A nanobody against a Saprospirales peptidyl-prolyl cis-trans isomerase

The target was a peptidyl-prolyl cis-trans isomerase from Saprospirales, possibly a single domain of it: MYYDVVLTDIETEEERQSRLDVVRQRESEIAGKVGVTVQQYSAGQLAGEIKTTASGLKYIIHEEGSGDTPKPGNNVSVHYYGVLTDGTMFDTSFKNGEPISFPIGMGRVIPGWDEGIALLKPGGKATLFIPSQLGYGEQGSPPVIPPNAELIFYVEREK

The starting nanobody, numbered sequentially along its chain, was: QVQLQESGGGLVQPGGSLRLSCAASGSILASTNNGWYRQAPGKQRELVAAIAFTGALYYADSVKGRFTISRDNAKNTVYLQMNSLKPEDTAVYYCTANELLLGRIYWGQGTQVTVSS

All structures here were modelled, and every effect on binding is a prediction rather than a measurement.

With the starting design as the reference, the first mutant was L101F, in CDR3. The leucine lay against target residues Y80, I100, V109, I110 and W113, and its backbone hydrogen-bonded to the target's Y136. Predicted binding after L101F was greatly reduced. The mutant could not be placed reliably on the target. Phenylalanine is hydrophobic enough for such a pocket, so the trouble probably lay in the bulk and rigidity of its ring.

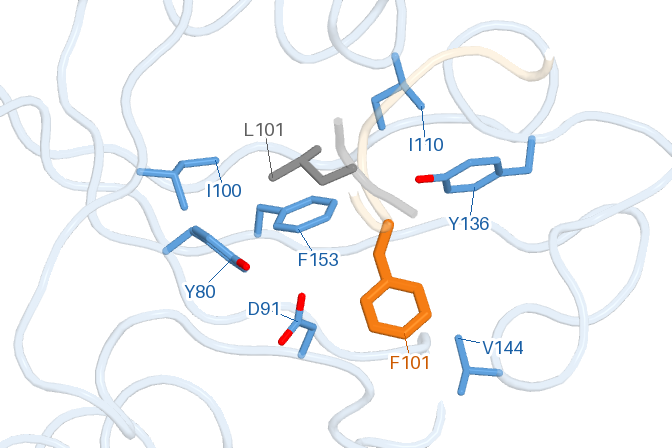
L101F among target residues including Y80, I100, I110 and Y136, with the old side chain gray, the new one orange and the target's residues blue. Throughout, dashed lines are the polar contacts of just the one model drawn; the description keeps to bonds found in a majority of the models.

N98L, also in CDR3, replaced an asparagine that hydrogen-bonded to the target's S141. According to the prediction, this mutant bound better than the reference, and it became the new one. The leucine only grazed S141, while binder F53 lost contact with target F90 and binder L101 with target V109. These contacts do not explain the gain, though the hydrogen bond was evidently dispensable.

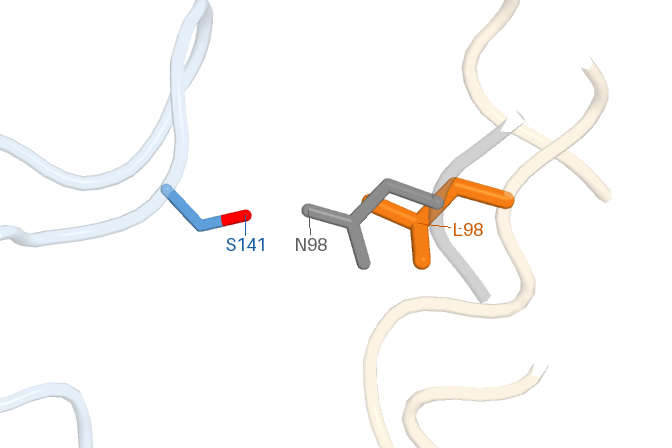
N98L beside the target's S141.

The next mutant combined S31V in CDR1 with L57T in CDR2. In the reference, the serine only brushed the target's K95, and the leucine its P143. The binder carrying both mutations showed a gain in predicted affinity, and both were kept. The new side chains were just as peripheral, but binder L29 now met target N96 and binder T32 met target D91, while binder L101 and L102 lost contact with target I110 and I100, respectively. CDR1 may have settled closer to the target, although neither mutation can be credited alone.

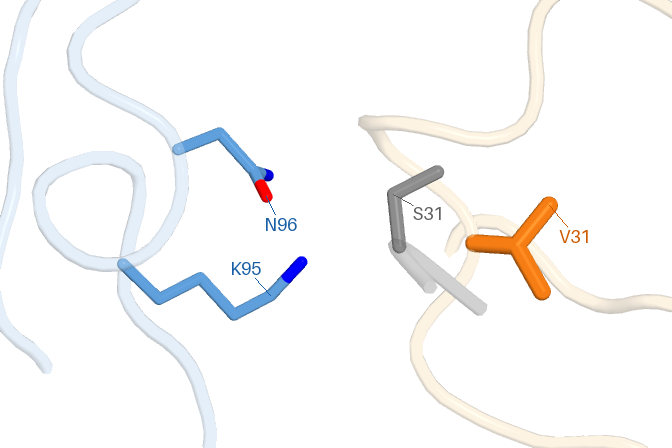
S31V near the target's K95 and N96.

L98S returned to the leucine that skimmed the target's S141. With serine in place, computed binding fell, and L98 stayed. The serine made no lasting contact with the target. Since leucine had now outperformed two polar residues while hardly reaching across the interface, its value may have lain in supporting the shape of CDR3.

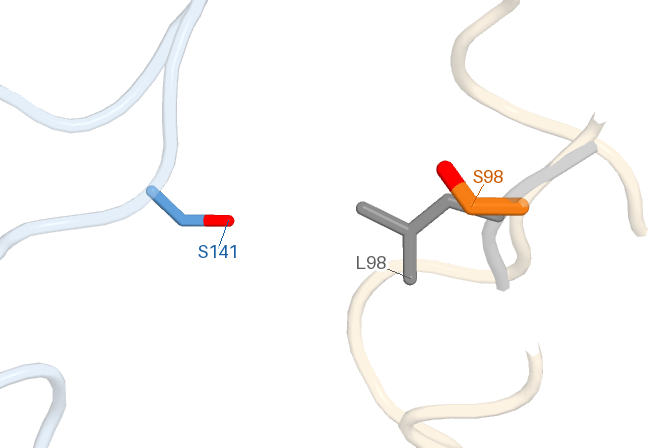
L98S next to the target's S141.

L101M changed the pocket leucine, which by then rested on target Y80, I100 and W113. The predicted result was improved binding, and this mutant became the reference. Methionine kept all three partners and also reached target I110 and F153, while binder T32 gained a hydrogen bond to target D91. A longer, unbranched, flexible side chain could plausibly follow the contours of the pocket better than either leucine or a flat ring.

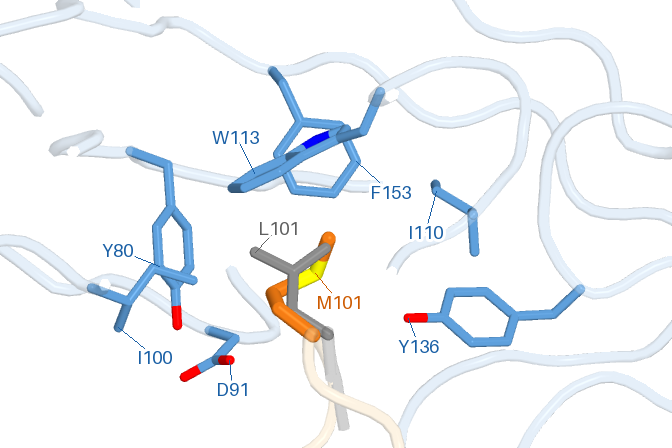
L101M surrounded by target residues including Y80, I100, I110, W113 and F153.

F53M, in CDR2, removed a ring that lay across target M89, D91 and K95. Modelled binding after this mutation was much weaker, so F53 was retained. The methionine made only glancing contact with K95, and framework residue L47 of the binder came away from target P142. This patch seemed to need a broad face that could cover several side chains at once, which a thin, mobile chain could not supply.

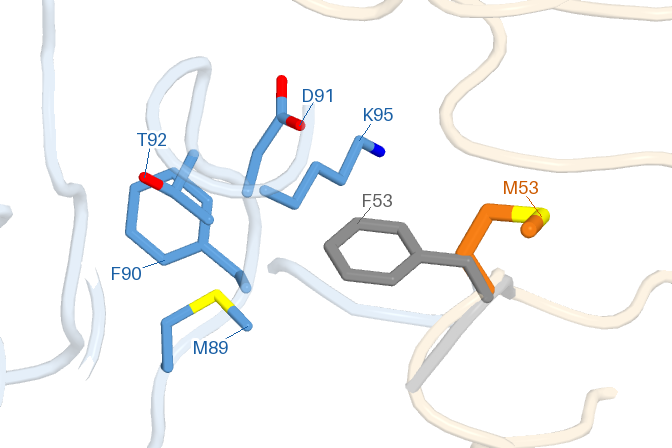
F53M opposite target M89, F90, D91, T92 and K95.

T32S, in CDR1, altered a threonine that both hydrogen-bonded to the target's D91 and nestled against it. The mutant was predicted to bind worse than the reference and was set aside. Serine still had a hydroxyl but held no persistent contact, and binder L29 also lost target N96. The threonine methyl probably added packing and helped keep the hydroxyl aimed at the aspartate.

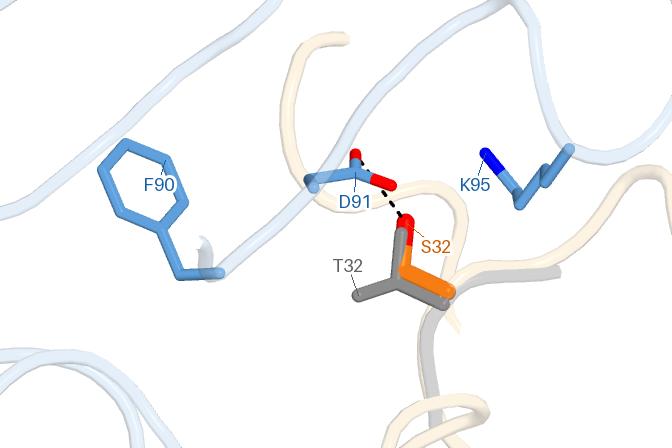
T32S near target F90, D91 and K95.

M101F put phenylalanine in place of the methionine that touched target Y80, I100, I110, W113 and F153. Compared with the reference, this binder showed a large loss of predicted affinity, and M101 stayed. No dependable bound structure emerged. The ring had now fared badly in two backgrounds, which strengthened the inference that it did not fit the pocket.

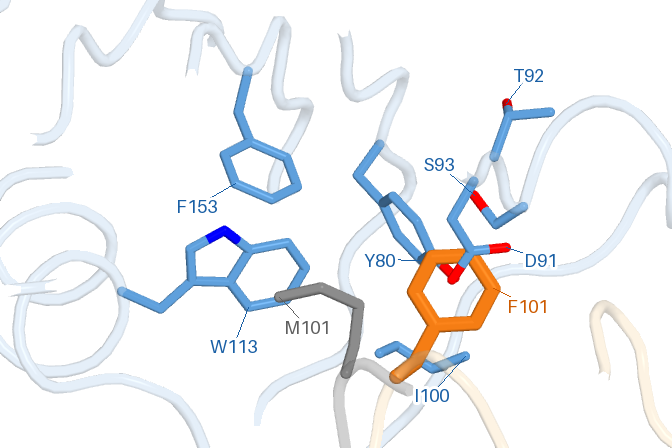
M101F, laid onto the earlier design's pose, with target residues including Y80, I100, W113 and F153.

L100A shortened the neighbouring CDR3 leucine, whose side chain sat against target F90, Y136 and I145 and whose backbone hydrogen-bonded to Y136. With alanine there, computed binding fell sharply, and the leucine was kept. The model found no convincing way to seat the mutant. Alanine can make the same backbone bond in principle, so the missing hydrophobic bulk was the likelier cause.

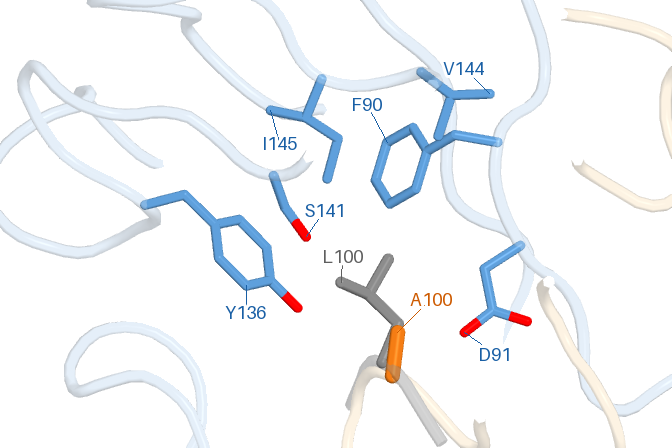
L100A with target residues including F90, Y136 and I145.

L29Q, in CDR1, exchanged a leucine that leaned on the target's N96. In the prediction, binding was essentially unaffected, and the reference stood. Residue 29 now hydrogen-bonded through its backbone to target K95 and N96. Trading a nonpolar contact for polar ones may simply have come out even at this polar patch.

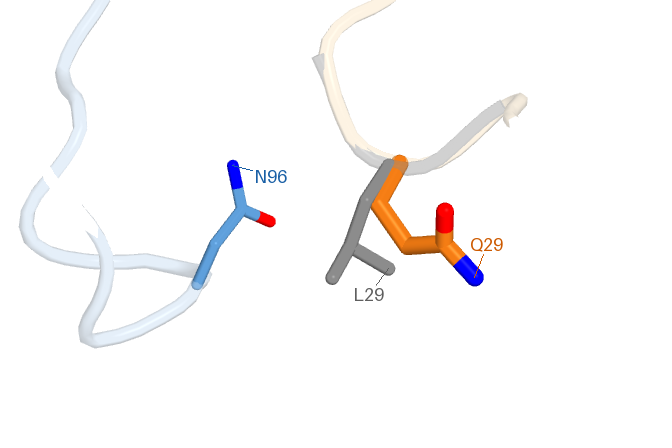
L29Q beside the target's N96.

L29I swapped that same leucine, resting on target N96, for its isomer. Predicted binding was reduced, and L29 remained. Yet the isoleucine made backbone hydrogen bonds to target K95 and N96 and lay against N96 and E98, so the contacts do not account for the loss. Branching next to the backbone, which neither leucine nor glutamine has, may have strained the loop.

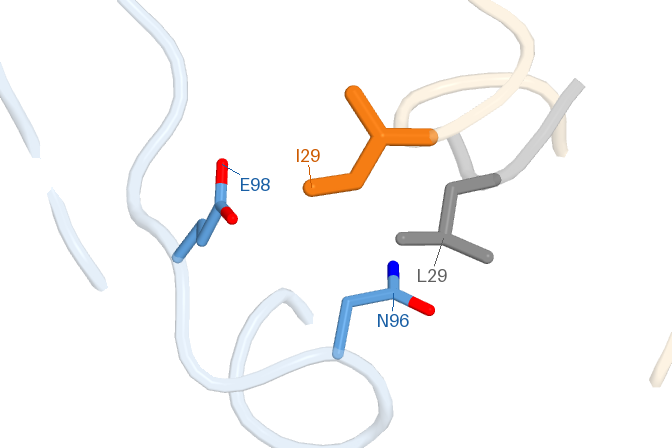
L29I alongside the target's N96 and E98.

N33F enlarged a CDR1 asparagine that lay against the target's P143. According to the prediction, this mutant bound far worse than the reference, and it was dropped. The ring touched target D91, P143 and V144, but binder A56 lost its contact with P143. The phenylalanine may have acted as a wedge, gaining neighbours of its own while disturbing the fit of CDR2 on the proline.

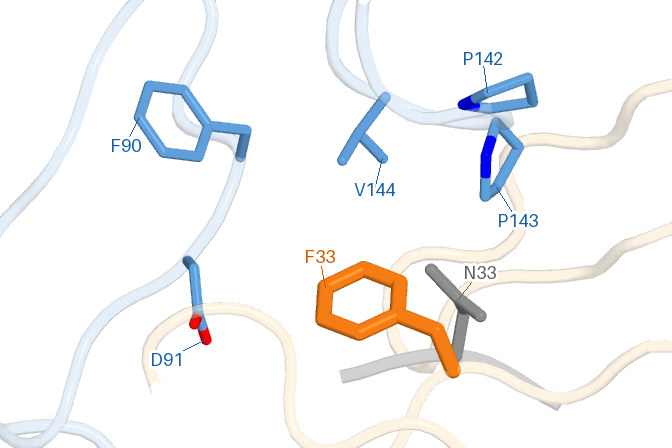
N33F among target residues including D91, P142, P143 and V144.

Another double mutant paired A50L in CDR2 with L100V in CDR3. The alanine contacted target P143, and the leucine touched target F90, Y136 and I145, with its backbone bonded to Y136. The binder carrying both showed a severe loss of predicted affinity, and neither was carried forward. Its position on the target was unresolved. Leucine could have crowded the proline, or valine could have fallen short of its hydrophobic partners, but the two effects could not be separated.

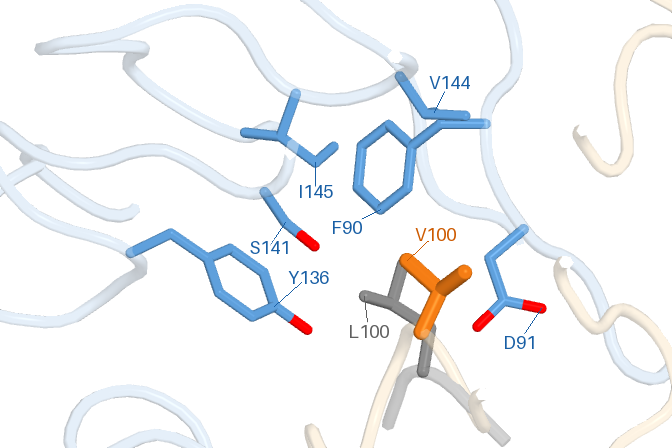
L100V with target residues including F90, Y136, V144 and I145.

L100G, made on its own, removed the side chain that lay against target F90, Y136 and I145. With glycine in place, computed binding dropped steeply, leaving the reference unchanged. There was again no trustworthy model of the complex. As with alanine, the hydrophobic patch was presumably left uncovered, and glycine may also have loosened the loop.

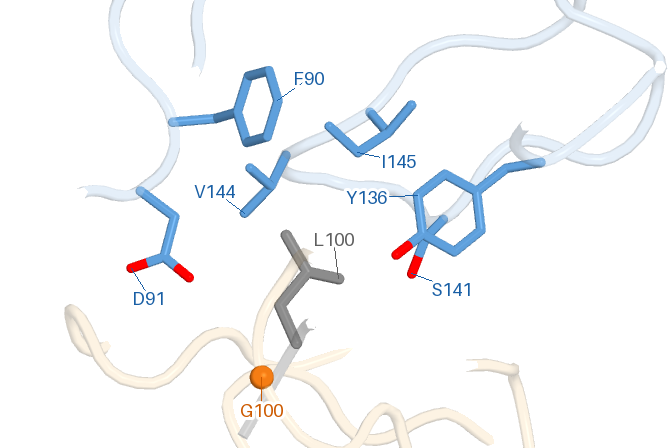
L100G facing target residues including F90, Y136 and I145.

M101Q put an amide on the side chain enclosed by target Y80, I100, I110, W113 and F153. The predicted outcome was far poorer binding, so methionine was retained. The mutant had no well-defined binding mode. Glutamine is about as long and flexible as methionine, which suggested that reach was not enough and that burying a polar group among these residues was costly.

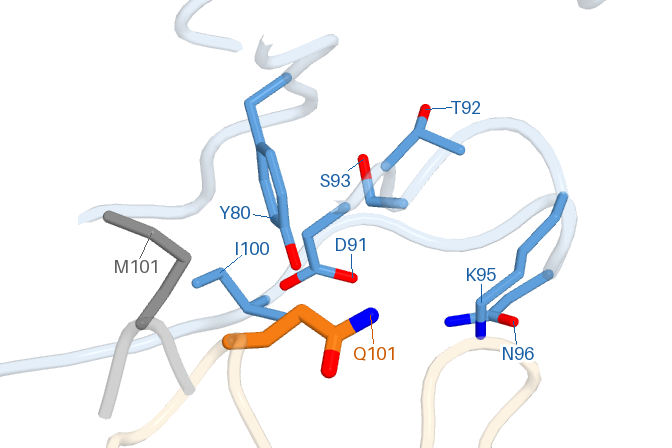
M101Q, laid onto the earlier design's pose, near target residues including Y80, D91 and I100.

The best design overall carried S31V, L57T, N98L and L101M. It was predicted to bind far better than the starting nanobody, and its interface was modelled with confidence. Its sequence was: QVQLQESGGGLVQPGGSLRLSCAASGSILAVTNNGWYRQAPGKQRELVAAIAFTGATYYADSVKGRFTISRDNAKNTVYLQMNSLKPEDTAVYYCTALELMLGRIYWGQGTQVTVSS

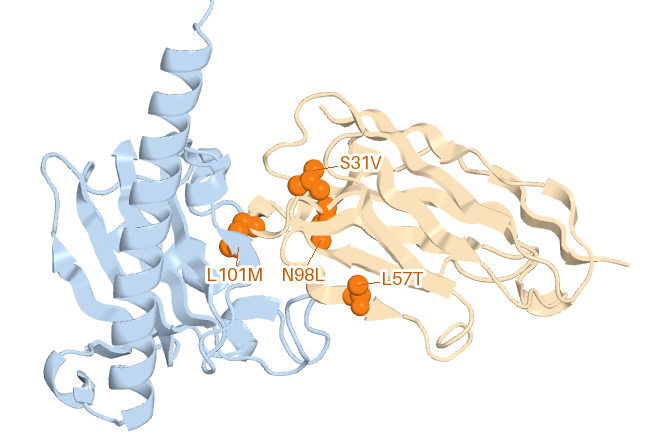
The whole final complex, with the target pale blue, the binder pale orange and the side chains that differ from the start as orange spheres.

For this target, the predictions favor a hydrophobic CDR3 tip of closely matched shape. Binder position 101 did best with a flexible, nonpolar methionine in the pocket formed by target Y80, I100, I110, W113 and F153. Binder position 100 called for leucine against target F90, Y136 and I145, with its backbone bonded to Y136. Leucine was also preferred at binder position 98, despite making little contact.

Around that core, the models favor an aromatic ring at binder position 53 over target M89, D91 and K95, and threonine at position 32 to engage target D91. Binder N33, L47, A50, A56 and Y58 fitted around the target's P142 and P143, where there seemed little room for added bulk, at least at position 33. Binder position 29 accepted leucine or glutamine. The binder changes to avoid, on these predictions, are a ring or an amide at 101, a trimmed side chain at 100 or 32, methionine at 53, phenylalanine at 33 and isoleucine at 29. Those last two gained contacts yet lost predicted affinity, so fit appeared to matter more than how many residues were touched.